# Swapping Side Chains in an Antibody Against Ribosomal Protein S3

A tryptophan sits among charged and polar side chains on a mostly helical face of the target, 30S ribosomal protein S3. The binder designed against this face is an antibody Fv.

Target sequence: MDYFIVFVTTVTGLYFHWWLYVRIKRWMDRDLALSLAGQDQARRDYMLERLDEARRQGVKRRDLPRWLERTAADYPAS

Starting antibody: VH: QVQLVQSGAEVKKPGASVKVSCKAFGYTFTKSYIHWVRQAPGQGLEWVGWIYIKHGSARYAQKFQGRVTMTRDTSISTAYMELSRLRSDDTAVYYCARAARNSPTILDSWGQGTMVTVSS VL: DIQMTQSPSSVSASVGDRVTIACQASQYILYFLNWYQQRPGKAPQLLIYAASRLQSGVPSRFSGSGSGTDFTLTINSLQPEDFATYYCQQTYQTPYTFGGGTKLEIK

Co-folded model of the target and the binder:
Amino acid sequence: MDYFIVFVTTVTGLYFHWWLYVRIKRWMDRDLALSLAGQDQARRDYMLERLDEARRQGVKRRDLPRWLERTAADYPAS
Amino acid sequence: QVQLVQSGAEVKKPGASVKVSCKAFGYTFTKSYIHWVRQAPGQGLEWVGWIYIKHGSARYAQKFQGRVTMTRDTSISTAYMELSRLRSDDTAVYYCARAARNSPTILDSWGQGTMVTVSS
Amino acid sequence: DIQMTQSPSSVSASVGDRVTIACQASQYILYFLNWYQQRPGKAPQLLIYAASRLQSGVPSRFSGSGSGTDFTLTINSLQPEDFATYYCQQTYQTPYTFGGGTKLEIK
């Protein structure tokens, strides 16, 4: 019985830390996209939508910064 | 359900301007991007530019920069493309196309096309 | 600008054939590629987005593959309504350029 409780607690803790890690990475990517967009709201909306597109298409995080920089150049601030 | 209805064919002389309209039905117009794509007779597709309807912000291909203006009227769910200083090589069918929800570049609905003929 | 090269320019095939159309980008575009079908006198219609994802309502005989610079559209078991011109489009960066088109004709 005690081994079951330890197993469940350990798996729950690992899942939470993995979930938190994923959320932090998503926030960092979002912050990068918005920092490149600046303060123009239309450009910010565009950059977030392109980021979501890249995530759905499975773009690796290592490729994301370069791609986001190019994407920002496609929609200059007005 | 989603439908884009464009204005009718136009015949123009060189140096004139043309304004093509694209009326949207069946979706939330203000949260969309409208792209404009043209096709000369017997030729392929050429991207002209796009507009984000919510803010009215537009971006054009460099080839058209300075000659094209994209606008919209959200009260009647209509997007516009105006091309000035027309030349004979601007003769084409001009399409409007809606970007898919949450995807600014996936063109899932197209208008019927508007033939613009520029004759000298 | 990213140039998109389609091959072949035209292909003749019979109903029931398998046809493959190639599209090559002048630079790496990840998976940001769409395929469109245009029947004579009609507006283009979206077939494939994100290189391989089938648009809703498109028959399963259509499939897309590829990444980076080399992409293919495959039509399994060609039907009479599939005789049209096919275009690829890159959506990696502006201007969102199209390939030159591939005309699929009945043999």

Every structure and binding outcome here is computed rather than measured. Numbering runs sequentially along each chain. Each trial makes one swap in the parent, the best design so far, which stays unless a replacement is stated.

## 1. Light-chain Y31->N

Light-chain Y31, in CDR-L1, only grazes target Q57. What does Y31->N do to predicted affinity?

It raises it, and this variant becomes the parent. Asparagine hydrogen-bonds to the backbone of target Q57, and light-chain Y92 gains a backbone bond to target W67. Shedding a bulky, little-used ring may matter more than asparagine's own bond.

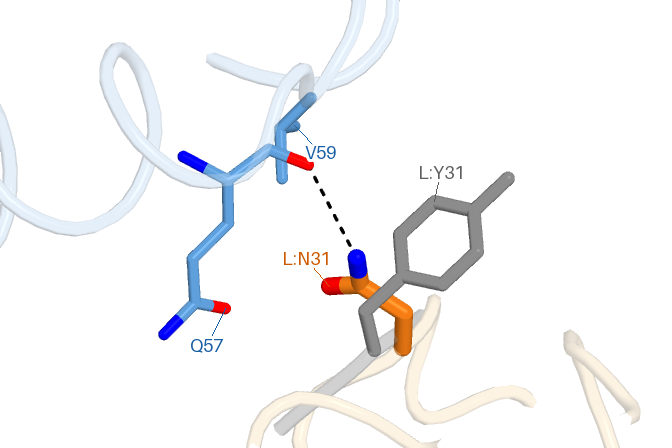
Light-chain Y31->N, with the old side chain gray, the new one orange, and target Q57 and V59 blue. In every panel, a dashed line is a polar contact in that particular model; the text counts only contacts that most of the models share.

## 2. Heavy-chain K54->R

Heavy-chain K54, in CDR-H2, forms a salt bridge with target D45. What is the expected outcome of K54->R?

Binding is probably unchanged. Arginine keeps the bridge, so either positive side chain seems to serve.

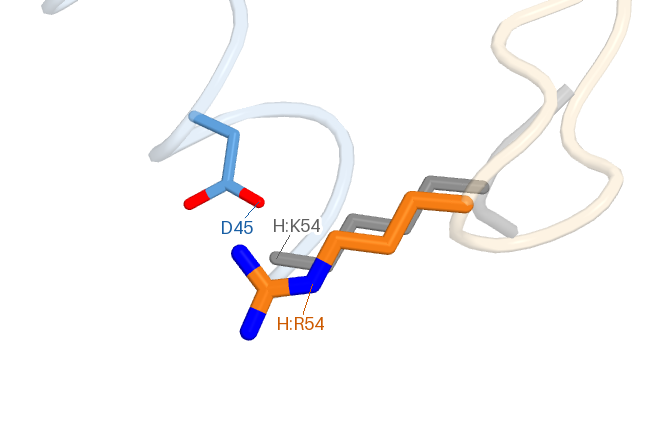
Heavy-chain K54->R beside target D45.

## 3. Heavy-chain N102->H

Heavy-chain N102, in CDR-H3, hydrogen-bonds through its backbone to target R56. Does N102->H hurt binding?

No, predicted binding is essentially unchanged. Histidine keeps the bond, which presumably depends little on the side chain.

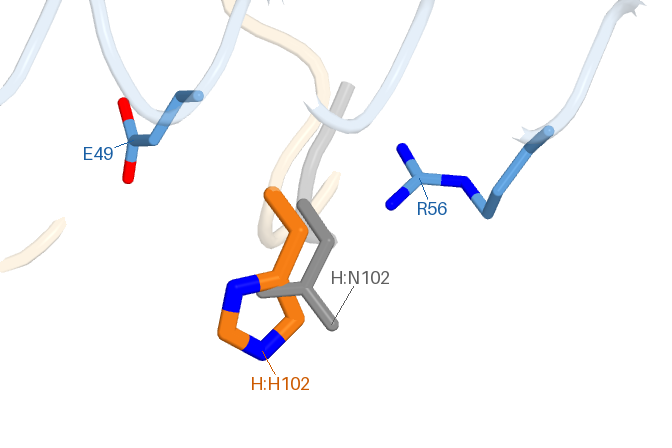
Heavy-chain N102->H with target E49 and R56.

## 4. Light-chain Y96->H

Light-chain Y96, in CDR-L3, hydrogen-bonds to target Y46. True or false: Y96->H strengthens binding.

False; modelled binding gets weaker. Histidine finds no lasting contact, perhaps because it is too short. Contacts also shift elsewhere: heavy-chain Y52 lets go of target A42 and its bond to D45, while heavy-chain R59 picks up target A73 and D74.

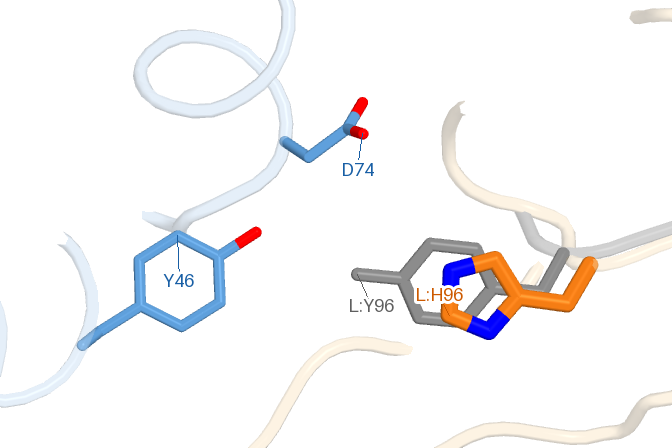
Light-chain Y96->H with target Y46 and D74.

## 5. Light-chain L30->E

Light-chain L30, in CDR-L1, rests against target D63 and W67. Is L30->E bad news for binding?

Yes, predicted binding falls sharply. The variant cannot be placed reliably, so its contacts are unknown. A negative charge plausibly suits neither the target's aspartate nor its largely nonpolar tryptophan.

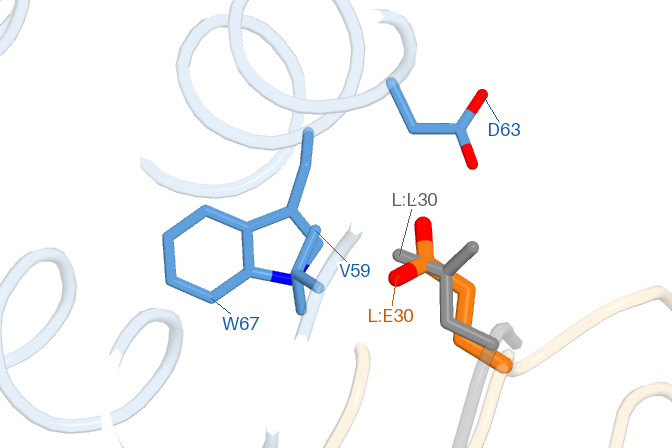
Light-chain L30->E with target V59, D63 and W67.

## 6. Heavy-chain H55->S

Heavy-chain H55, in CDR-H2, lies against target Q41 and A42 and hydrogen-bonds to target D45. What does H55->S do to computed affinity?

It leaves it about the same. Serine gives up those contacts and bonds to target Y75, which may offset the loss.

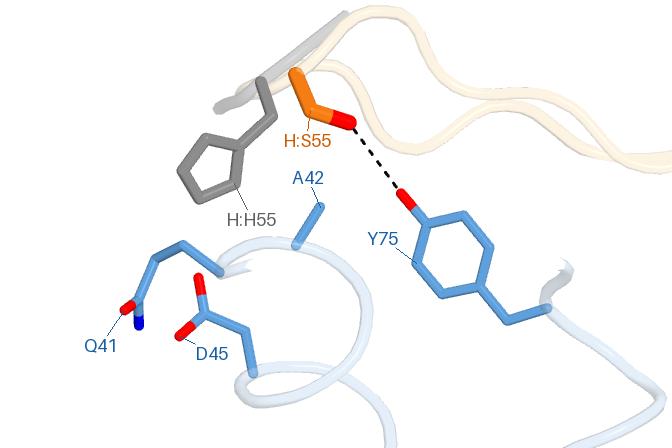
Heavy-chain H55->S with target Q41, A42, D45 and Y75.

## 7. Heavy-chain S57->M

Heavy-chain S57, in CDR-H2, sits against target Y75. What outcome is expected from S57->M?

Binding probably stays level. Methionine meets the same ring, while heavy-chain Y52 loses touch with target A42. The extra length apparently adds little.

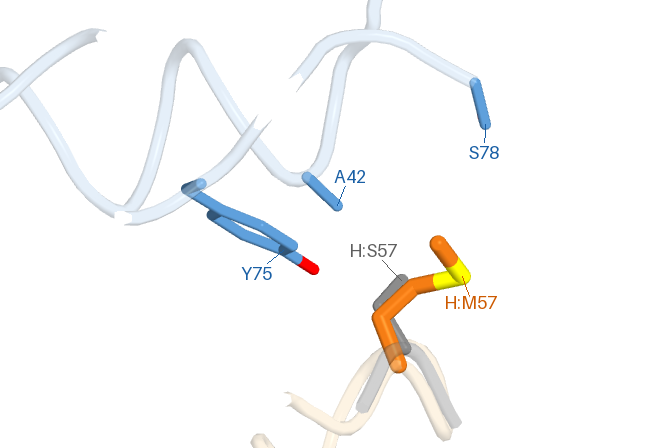
Heavy-chain S57->M with target A42, Y75 and S78.

## 8. Light-chain N31->K

Light-chain N31 hydrogen-bonds to the backbone of target Q57. Does N31->K hurt binding?

No, computed binding hardly moves. Lysine only brushes target Q57, while light-chain L30 gains contact with target V59. The asparagine's bond therefore looks dispensable.

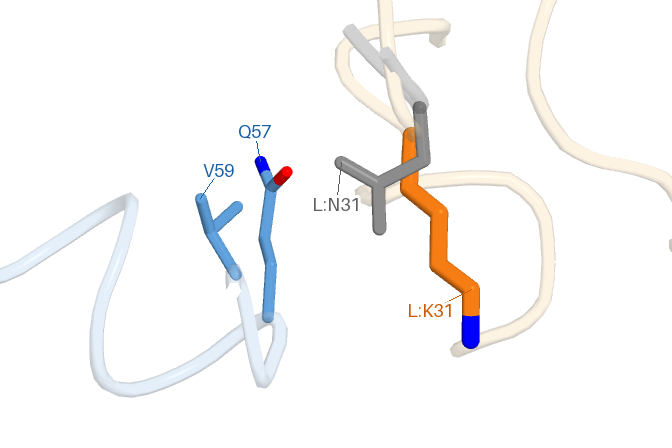
Light-chain N31->K with target Q57 and V59.

## 9. Heavy-chain S57->A

Heavy-chain S57 touches target Y75 in the parent. True or false: S57->A strengthens binding.

False; predicted binding is essentially unchanged. Alanine keeps the contact, suggesting that the serine hydroxyl is not needed.

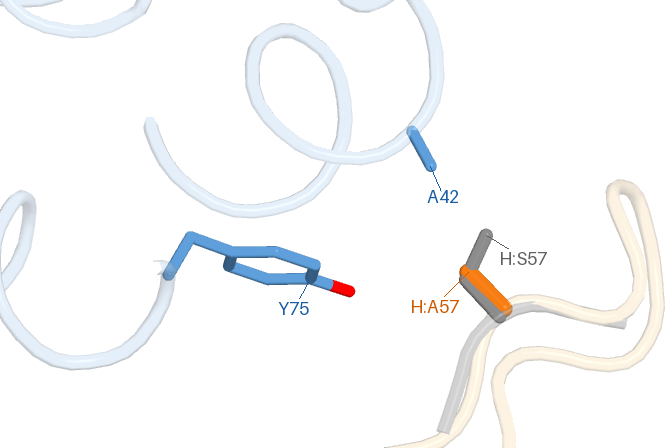
Heavy-chain S57->A with target A42 and Y75.

## 10. Light-chain Q93->S

Light-chain Q93, in CDR-L3, hydrogen-bonds to target R70. Would Q93->S be bad news for binding?

No, the prediction is good news, and this variant becomes the parent. Serine bonds to target R70 and also nestles against it. The shorter side chain may let the arginine lie closer to the loop.

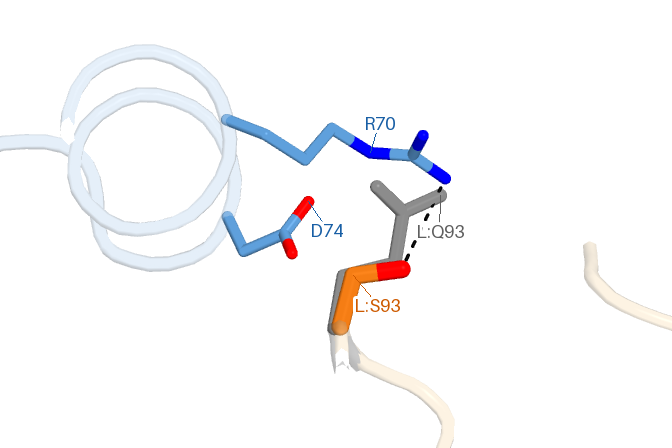
Light-chain Q93->S with target R70 and D74.

## 11. Heavy-chain R101->A

Heavy-chain R101, in CDR-H3, has no consistent partner on the target. What does R101->A do to predicted affinity?

It raises it, and the swap joins the parent. Alanine only skims target E49, but heavy-chain Y52 trades its bond to target D45 for one to E49 and settles against that residue and target Y46. Removing a long, unpaired side chain may let the heavy chain seat better.

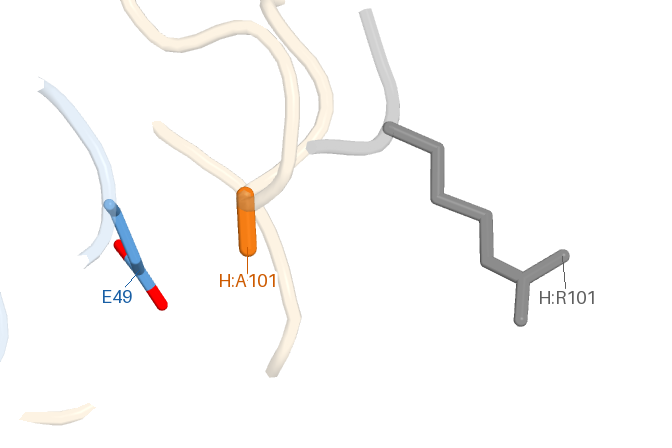
Heavy-chain R101->A near target E49, with the old binder laid onto the new pose.

## 12. Light-chain L30->D

Light-chain L30 now leans on target D63. What is the expected outcome of L30->D?

Binding is probably much diminished. Aspartate touches target V59 but brings its negative charge close to target D63, so repulsion is a likely cause. Light-chain N31 also loses a bond to target Q57, although light-chain Y28 gains one to target D63.

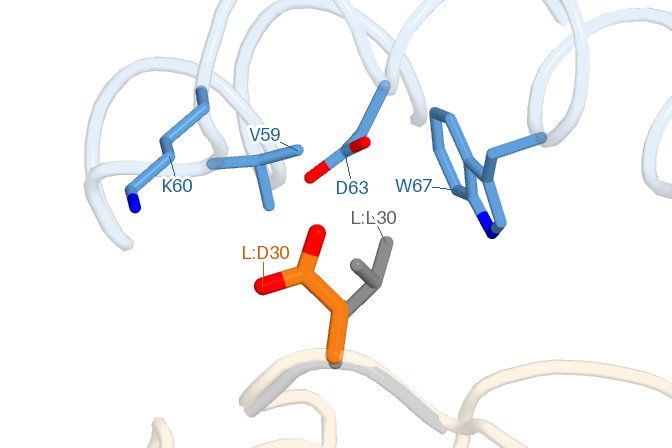
Light-chain L30->D with target V59, K60, D63 and W67.

## 13. Light-chain F32->V

Light-chain F32, in CDR-L1, nests among target A54, Q57, V59 and W67. Does F32->V hurt binding?

Yes, it hurts predicted binding badly. Valine scarcely reaches target Q57 and W67, and heavy-chain T105 and light-chain T91 each lose a contact with target R50. Though hydrophobic, valine seems too small to fill this space.

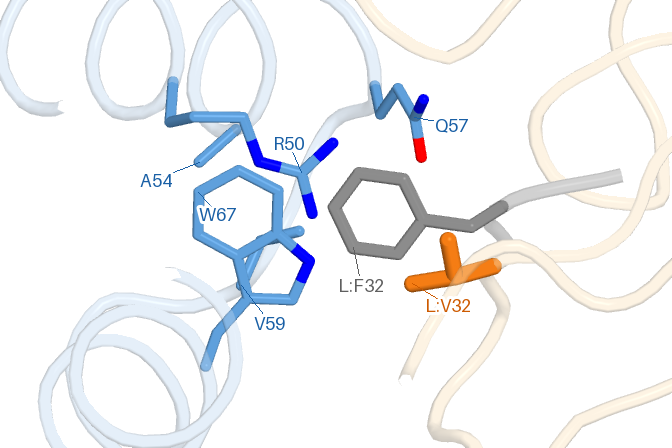
Light-chain F32->V with target R50, A54, Q57, V59 and W67.

## 14. Heavy-chain S103->G

Heavy-chain S103, in CDR-H3, makes glancing contact with target E53 and R56. True or false: S103->G strengthens binding.

False; computed binding weakens. Glycine makes the same faint contacts, but heavy-chain N102 stops resting on target R56 and heavy-chain T105 loses its backbone bond to target E53. Glycine's flexibility may loosen the loop.

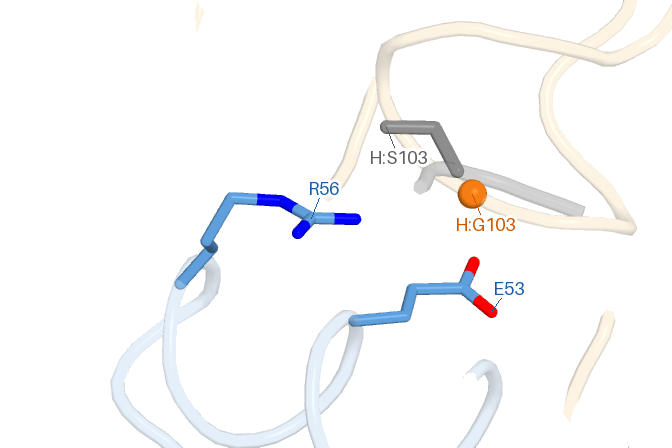
Heavy-chain S103->G with target E53 and R56.

## 15. Heavy-chain N102->D

In the parent, heavy-chain N102 lies against target R56 and bonds to it through the backbone. Is N102->D bad news for binding?

No, the prediction is neither good nor bad. Aspartate keeps both contacts without forming a salt bridge, so its charge seems to add little. Light-chain Y92 and Y96 lose bonds to target R50 and Y46, respectively, at no evident net cost.

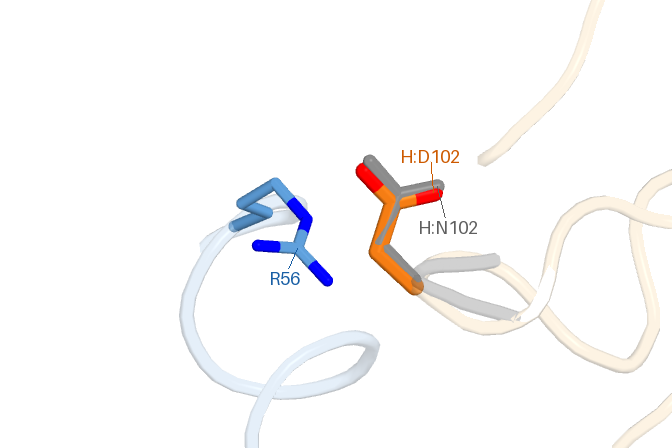
Heavy-chain N102->D beside target R56.

## 16. Heavy-chain Y52->F

Heavy-chain Y52, in CDR-H2, presses against target D45, Y46 and E49, hydrogen-bonding to the last. What does Y52->F do to modelled affinity?

It leaves it roughly unchanged. Phenylalanine loses the bond but touches all three residues, suggesting that the hydroxyl contributes little.

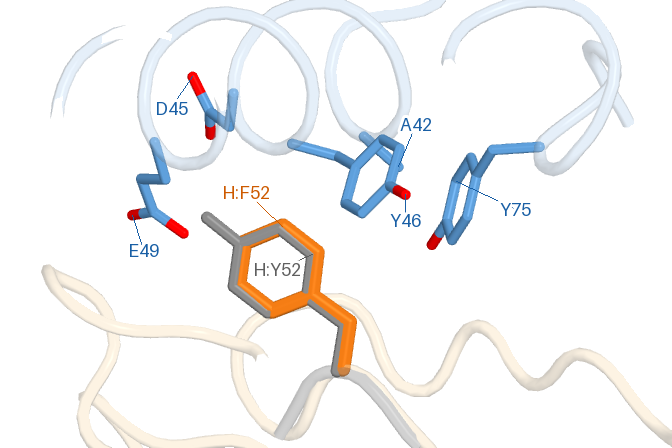
Heavy-chain Y52->F with target D45, Y46 and E49.

## 17. Light-chain F32->W

Light-chain F32 contacts target A54, Q57, V59 and W67. What outcome is expected from F32->W?

Binding is probably far weaker. Tryptophan keeps these contacts and adds target E53, but heavy-chain T105 and light-chain Y92 each lose a contact with target R50, and light-chain N31 loses a bond to target Q57. The larger ring may wedge its neighbours out of place.

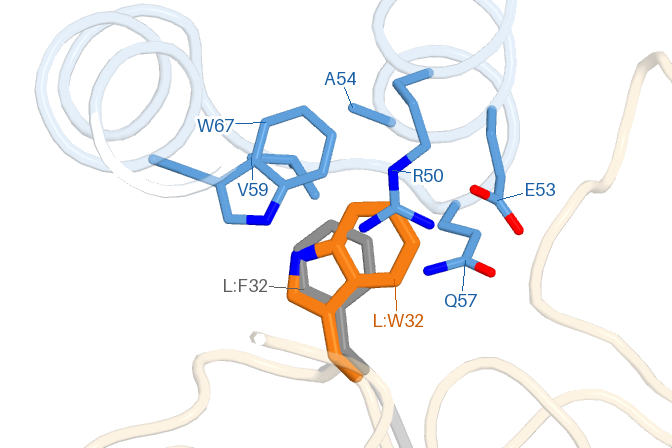
Light-chain F32->W with target R50, E53, A54, Q57, V59 and W67.

## What this target wants

The best design combines light-chain Y31->N and Q93->S with heavy-chain R101->A. It is predicted to bind far better than the start, with moderate confidence in the modelled interface.

Its sequence: VH: QVQLVQSGAEVKKPGASVKVSCKAFGYTFTKSYIHWVRQAPGQGLEWVGWIYIKHGSARYAQKFQGRVTMTRDTSISTAYMELSRLRSDDTAVYYCARAAANSPTILDSWGQGTMVTVSS VL: DIQMTQSPSSVSASVGDRVTIACQASQYILNFLNWYQQRPGKAPQLLIYAASRLQSGVPSRFSGSGSGTDFTLTINSLQPEDFATYYCQQTYSTPYTFGGGTKLEIK

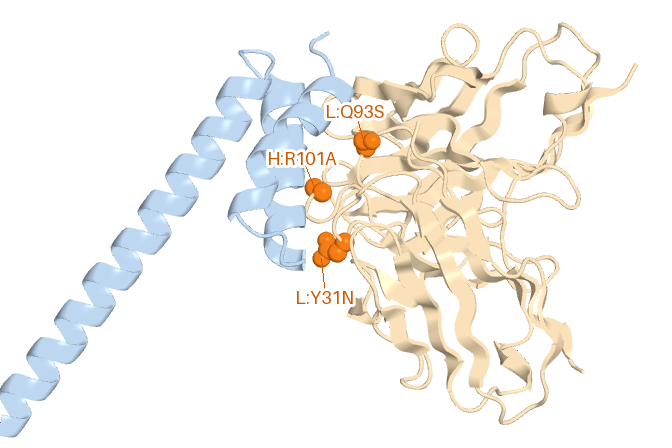
The whole final complex, with the target pale blue, the binder pale orange, and side chains that differ from the start as orange spheres.

The predictions are strictest around target V59, D63 and W67. They favor phenylalanine at light-chain 32 over both smaller valine and larger tryptophan, and leucine at light-chain 30 over either acidic residue. They also prefer tyrosine to histidine at light-chain 96, facing target Y46, and serine to glycine at heavy-chain 103.

In the modelled complex, heavy-chain P104 and T105 engage target R50 and E53, while the rings of heavy-chain Y33 and W50 meet target Y46, though no trial tests these positions. The rest of the heavy-chain interface looks forgiving where tested: position 52 accepts tyrosine or phenylalanine, 54 accepts lysine or arginine, and 55, 57 and 102 tolerate every swap tried.

Overall, the predictions favor a polar, non-aromatic side chain at light-chain 31 and small ones at light-chain 93 and heavy-chain 101. They argue against putting negative charge beside target D63 or resizing the ring that meets target W67.